# A nanobody against Phenylobacterium heme oxygenase

The starting design is a nanobody modelled against a largely helical patch of the biliverdin-producing heme oxygenase from Phenylobacterium.

Target sequence: MSPIRPNDKPAGDSGAHRRLREATQSQHEALERRTDVIGRLLTPRGRREVVAGFHRLHAGLEDGIAVWLAGDHALDFDARRRTVLLEADLGVVGGRAQAVSDAPIANGRGEALGQLYVLEGSALGGKVIRKAVLQQGGDLAGLSFLDPYGDALAVRWRAFLAVVGREADIDPMVAGARAAFAYAESCLAQEAAVV

Starting nanobody: QVQLVESGGGLVQAGGSLRLSCAASGSTVSIGYMGWYRQAPGKQRELVAAINVDGRTNYADSVKGRFTLSRDNAKNTVYLQMNSLKPEDTAVYYCNVIGRRTYWGQGTQVTVSS

The predicted pose of the binder on its target:
């Protein structure tokens, strides 16, 4: 059975998403290999570190994204922010917010969309992560940020992809996504061994 | 709980100038960016200019070199100096602040006539 059916694809010429995904797929896969999010969520210390890393990621990027995207009604960026959820989650896990001095700054709408692609893509992955944590005997305390949309996840994702598909020049989006993936890696890196 | 007070809009001939101001009050500690968006009839709100607490600015390409944004952090106030105005600059201009969420002013009309 094909994983893609003809009536599951939007009609039209939305090659921008395909090109963006292809340009960033290896960086995304490397991030997943290096950060071991699911395994770290199974211990109290690992969970605190992961939630703090996601907080640094979102807090570092969301304001700069909003500069360019707050006026786009189809996107509704304020409904996509997760910083408030992550602050609540930090409280639940007993974590501490980190300073955000090295976040990439979007220099236009395209770069902001590229950064948002990384953040919105992690909401898709959050459903898989939550399921895996439960299957391995963990609870979901302090993980509300992994389910920001509930049943609206697919609708929110499709609305975002429609905005991406209207962009004429994808090169800024690729640059923004690559910068956001690099920043996510720095936010989610495991602590180095100390003496 | 951020309140925005805008002023300075109006009618001006092409080539003229206007200065907009916007003061923020209330829960202002977390404000990172302040600036202006505009919306012409039938269009999305689009960025005009934004400035952060350190004075770093972002301008839409269509206004670079003609508009200058400045910020007084002690007063939580931004000023938009709009020079060499064109009919295409006609829009409602909204003050905007960005912190934990986005806050919008009520908007002020700017009309540039030929």
């Amino acid at each position: 059975m094909s994983p893609i059916r003809p009536n599951d694809k939007p009609a039209g010429d939305s090659g921008a998403h395909r090109r963006l995904r292809e340009a960033t797929q290896s960086q995304h896969e490397a991030l997943e290999r290096r950060t071991d999010v699911i395994g770290r969520l199974l211990t109290p210390r690992g969970r605190r570190e992961v939630v703090a890393g996601f907080h640094r990621l979102h807090a570092g990027l969301e304001d700069g994204i909003a500069v360019w995207l707050a006026g786009d009604h189809a996107l509704d960026f304020d409904a996509r922010r997760r910083t408030v959820l992550l602050e609540a989650d930090l409280g639940v896990v007993g974590g501490r917010a980190q300073a955000v001095s090295d976040a990439p700054i979007a220099n236009g709408r395209g770069e902001a969309l590229g950064q948002l692609y990384v953040l919105e893509g992690s909401a898709l992955g959050g459903k898989v992560i939550r399921k895996a944590v439960l299957q391995q005997g963990g609870d979901l305390a302090g993980l509300s940020f992994l389910d920001p949309y509930g049943d609206a996840l697919a609708v929110r994702w499709r609305a975002f992809l429609a905005v991406v598909g209207r962009e004429a020049d994808i090169d800024p989006m690729v640059a923004g996504a690559r910068a956001a993936f690099a920043y996510a890696e720095s936010c989610l890196a495991q602590e180095a061994a100390v003496v | 709980q951020v309140q925005l007070v805008e002023s300075g809009g109006g009618l001006v001939q092409a080539g003229g100038s206007l200065r907009l101001s916007c003061a923020a009050s209330g829960s202002t500690v977390s404000i990172g960016y302040m600036g202006w968006y505009r919306q012409a009839p039938g269009k999305q709100r689009e960025l005009v200019a934004a400035i952060n607490v350190d004075g770093r600015t972002n301008y839409a390409d269509s206004v670079k070199g003609r508009f200058t944004l400045s910020r007084d952090n002690a007063k939580n106030t931004v000023y938009l100096q709009m020079n060499s105005l064109k009919p295409e600059d006609t829009a409602v201009y909204y003050c905007n602040v960005i912190g934990r969420r986005t806050y919008w002013g009520q908007g002020t009309q700017v009309t540039v006539s030929s």

Every structure here, and every verdict on binding, comes from computation rather than measurement. Residues are numbered sequentially along each chain, not by an antibody scheme.

The nanobody gathers around target V67, using Y33 from CDR1, A50 and N58 from CDR2, I98 from CDR3 and framework L47. Framework Y37 hydrogen-bonds to the target backbone, while Q44, R45 and W104 cover the target stretch from A70 to D72. CDR3 also reaches a charged area formed by target D78, R81 and E87. Each mutant is compared with the parent sequence, meaning the best design up to that point.

## CDR3 and the neighbouring CDR1 tyrosine

Problem: Binder Y33 rests against target D63 and V67, and binder T102 hydrogen-bonds to target D78 through both backbone and side chain. What do Y33F and T102E do together?

Solution: They are predicted to impair binding severely, and the mutant cannot be placed reliably on the target. Glutamate may be repelled by D78, or the tyrosine hydroxyl may be missed, but the pair does not separate these possibilities.

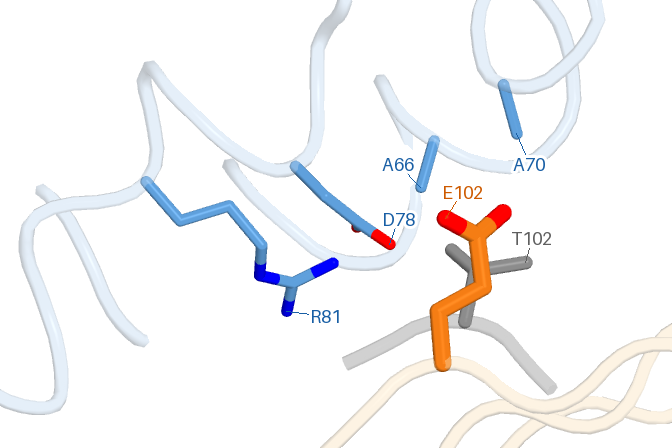
T102E is overlaid on the parent's pose near target A66, A70, D78 and R81, with the old side chain gray, the new one orange and target residues blue. The close-ups each come from a single predicted structure, whose polar contacts are dashed; only those that persist from model to model count as bonds in the text.

Problem: Binder R101 only grazes target D78 and R81. How does R101Y fare?

Solution: The edit is predicted to impair binding and is dropped. The tyrosine finds no lasting partner, and binder T102 loses its backbone hydrogen bond to D78, although binder Y33 gains contact with target G64. A flexible, positive side chain may help hold CDR3 beside the acidic D78.

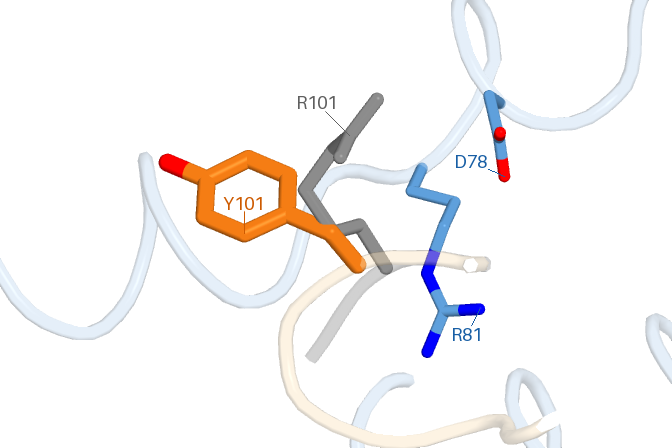
R101Y is shown beside target D78 and R81.

Problem: Binder R100 forms a salt bridge with target E87, while R101 lies lightly against target D78 and R81. What follows from R100T with R101K?

Solution: Predicted binding is essentially unchanged, so the parent sequence stays. T100 merely brushes R81, K101 keeps the light contacts of arginine, and binder Y37 loses its hold on target A66 and G71. The salt bridge appears dispensable, perhaps because exposed charges are nearly as well served by water.

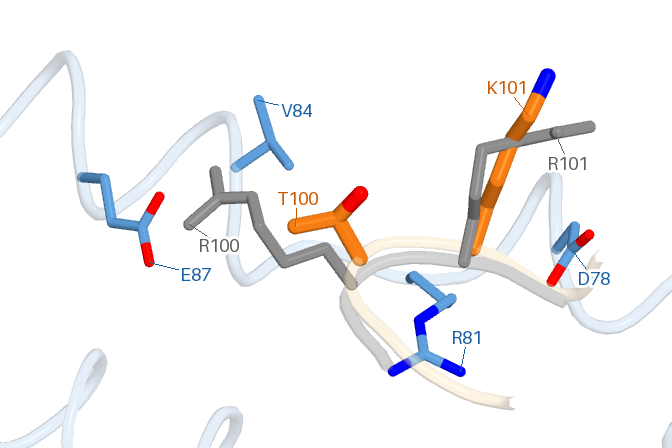
R100T and R101K appear with target D78, R81, V84 and E87.

Problem: The ring of binder Y33 lies on target D63 and V67. What happens with Y33K alone?

Solution: Lysine is predicted to impair binding. It still reaches both residues, but forms no salt bridge with D63. Binder A50 loses target V67, and binder Y37 loses target A66 and G71. A flexible chain probably supports this cluster less well than a broad ring.

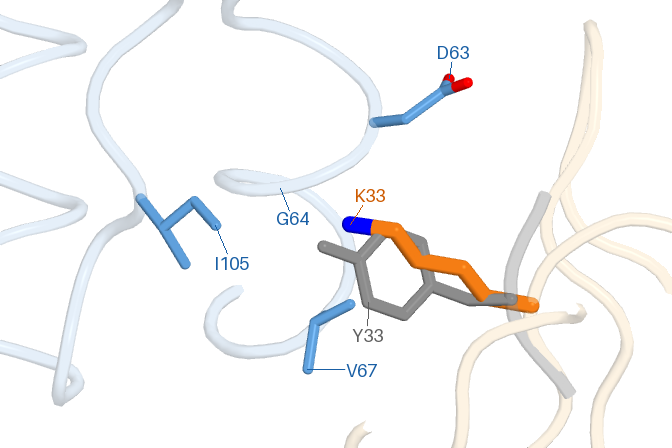
Y33K is shown among target D63, G64, V67 and I105.

Problem: Binder T102 offers both its hydroxyl and its backbone to target D78. What is the effect of T102I?

Solution: This edit is predicted to improve binding, and it enters the parent sequence. Isoleucine keeps the backbone hydrogen bond and settles against target A70 and D78. The added nonpolar contact seems to outweigh the lost hydroxyl bond, as well as binder Y37's lost contacts with target A66 and G71.

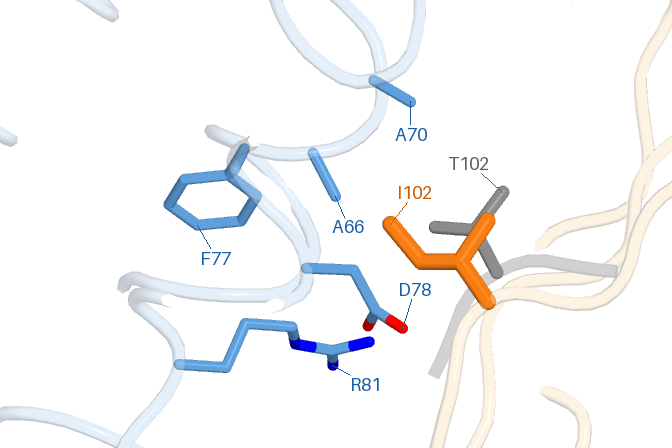
T102I is shown with target A66, A70, F77, D78 and R81.

## Around the target helix from D63 to A70

Problem: Binder Y33 and I98 both touch target D63 and V67, and I98 also meets target A66. How do Y33L and I98T fare together?

Solution: The pair is predicted to impair binding greatly, leaving no dependable model of the complex. Removing a ring while making its neighbour smaller and more polar plausibly uncovers V67, though this mutant cannot apportion the loss.

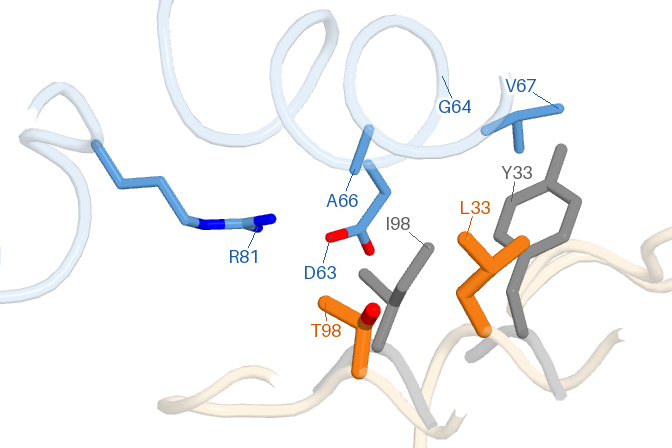
Y33L and I98T appear near target D63, G64, A66, V67 and R81.

Problem: Binder Y59 skims target W68, and binder I102 sits against target A70 and D78. What comes of Y59R with I102V?

Solution: These edits are predicted to impair binding, and neither is kept. R59 remains at the fringe of W68. V102 retains A70 and the backbone hydrogen bond but no longer nestles against D78. Valine may simply be too short, although the new charge at position 59 could also contribute.

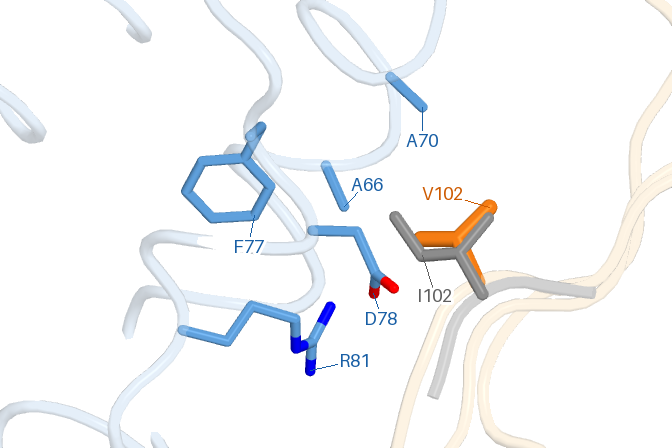
I102V is shown with target A66, A70, F77, D78 and R81.

Problem: With binder Y33 on target D63 and V67, and binder I102 on target A70 and D78, what do Y33F and I102A do?

Solution: Together they are predicted to impair binding sharply. No trustworthy arrangement emerges, so there are no new contacts to read. Alanine would remove most of the bulk at position 102 and phenylalanine the hydroxyl at 33, and either loss could matter.

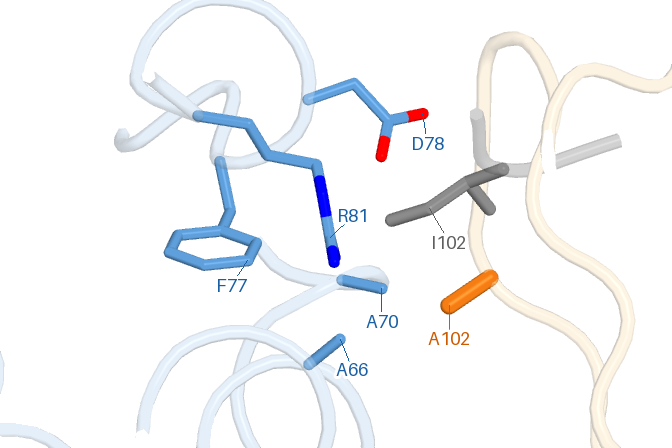
I102A appears beside target A66, A70, F77, D78 and R81.

Problem: Y33H puts a smaller, more polar ring where the binder's tyrosine meets target D63 and V67. How does it compare?

Solution: Histidine is predicted to impair binding, so tyrosine stays. H33 touches the same residues, but binder N58 loses contact with V67. Aromatic character alone is apparently not enough, and the size or reach of tyrosine may count.

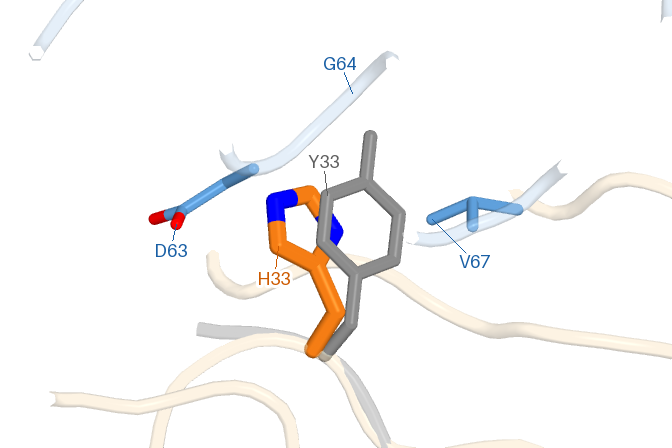
Y33H is shown against target D63, G64 and V67.

Problem: Neither binder G32 in CDR1 nor D54 in CDR2 makes a consistent contact with the target. What do G32S and D54E change?

Solution: The mutant is predicted to improve binding, and both edits join I102 in the parent sequence. S32 now leans on target D63 and hydrogen-bonds to it, while E54 still has no regular partner. A small hydroxyl suits an aspartate, making serine the likelier contributor, but neither edit is tested alone.

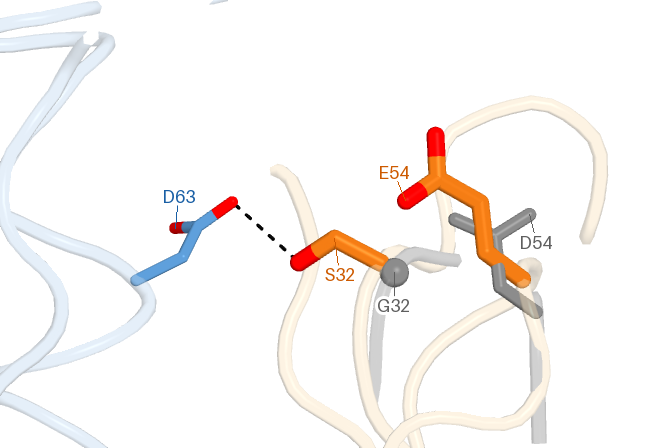
G32S and D54E are shown with target D63.

Problem: Binder Y33 now covers target D63, G64 and V67, beside binder I98 on target D63, A66 and V67. What results from Y33W with I98F?

Solution: The larger side chains are predicted to impair binding and are not retained. W33 trades G64 for target I105, and F98 loses D63. In the framework, Y37 gains contacts with target A70 and G71, while R45 and W104 lose G71. The combined bulk may shift how the nanobody sits.

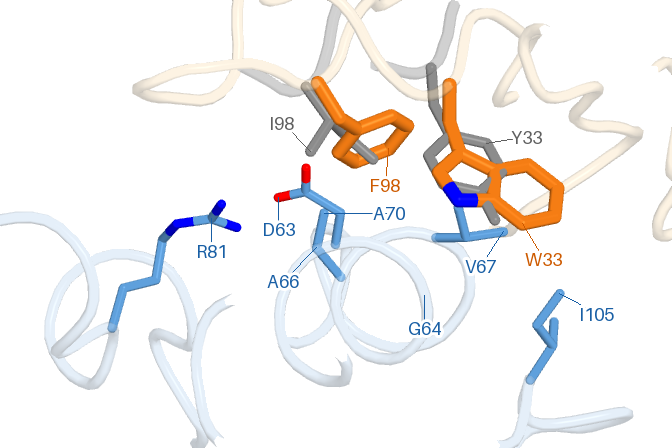
Y33W and I98F appear among target residues including D63, G64, A66, V67 and I105.

## CDR2 beside target W68

Problem: Binder N58 rests on target W68. What does N58F do?

Solution: It leaves predicted binding about the same, and the parent sequence keeps asparagine. F58 touches both W68 and target I105, and binder R56 gains a hydrogen bond to target N107. Binder W104 loses target G71, however, so the gains may be offset.

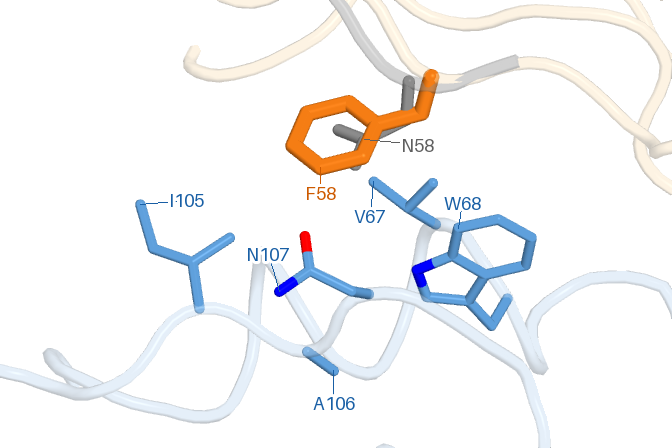
N58F is shown near target V67, W68, I105, A106 and N107.

Problem: Binder S30 has no stable partner on the target, while N58 adjoins target W68. What if S30D accompanies N58F?

Solution: No appreciable change in binding is predicted, and neither edit is carried forward. D30 stays unengaged. F58 again reaches target I105 and binder R56 bonds to target N107, while binder I102 loses target A70. New contacts at this edge seem to come at a cost elsewhere.

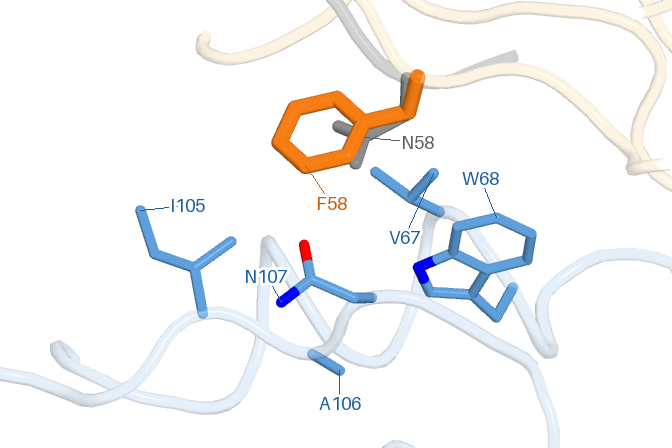
N58F in this double mutant appears with target V67, W68, I105, A106 and N107.

## The side chains over target V67

Problem: Binder I98 spans target D63, A66 and V67. What is the effect of I98T by itself?

Solution: This single edit is predicted to impair binding severely, and the nanobody finds no convincing position. Threonine branches like isoleucine but is shorter and polar, which suggests that A66 and V67 need a substantial nonpolar partner. I98T might therefore explain the earlier result with Y33L, though that does not show leucine to be harmless.

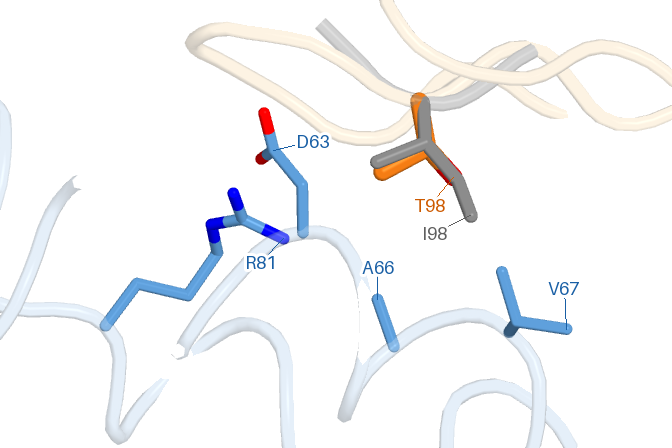
I98T is shown with target D63, A66, V67 and R81.

Problem: Binder Y33 lies across target D63, G64 and V67, whereas Y59 only just reaches target W68. How do Y33N and Y59L fare?

Solution: They are predicted to impair binding heavily, with the placement too uncertain to assign contacts. Loss of the central ring is the likelier cause, given the single edits at position 33, but a role for Y59L cannot be excluded.

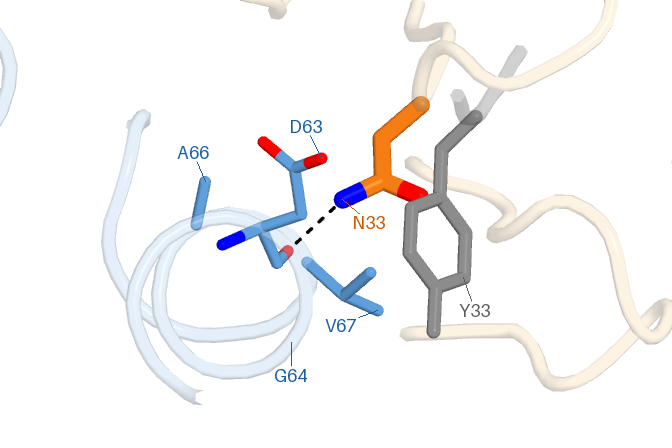
Y33N appears beside target D63, G64, A66 and V67.

## The whole interface

The best design carries G32S, D54E and T102I. It is predicted to bind far better than the starting nanobody, and its interface is modelled with confidence.

Final nanobody: QVQLVESGGGLVQAGGSLRLSCAASGSTVSISYMGWYRQAPGKQRELVAAINVEGRTNYADSVKGRFTLSRDNAKNTVYLQMNSLKPEDTAVYYCNVIGRRIYWGQGTQVTVSS

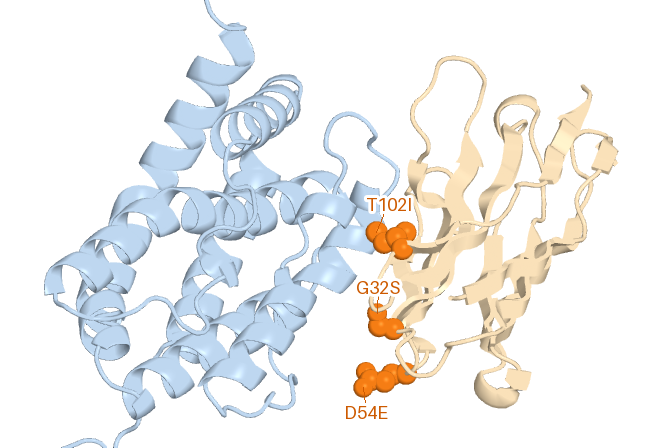
The final complex shows the target in pale blue and the binder in pale orange, with side chains that differ from the start as orange spheres.

The predictions favor a snug cover over target D63, A66 and V67, built from tyrosine at binder position 33 and isoleucine at 98. Every mutant altering either ranks lower, whether the replacements are smaller, more polar or bulkier. Framework Y37, Q44, R45, L47 and W104 extend the interface along target V67 to H73, though no edit tests them.

At binder position 102, the predictions favor isoleucine, which is nonpolar and long enough to lie against both target A70 and D78. Mutants with valine, alanine or glutamate there do worse, each alongside another edit. Serine at 32, favored together with E54, supplies a hydrogen bond to target D63. Position 101 appears to suit a positive side chain rather than tyrosine, and R101 forms a salt bridge with target D78 in the final model.

Binder positions 30, 58 and 100 tolerate the edits tried, without predicted benefit. Above all, the predictions argue against disturbing Y33 and I98, and favor modest additions beside them that match the local chemistry of the target.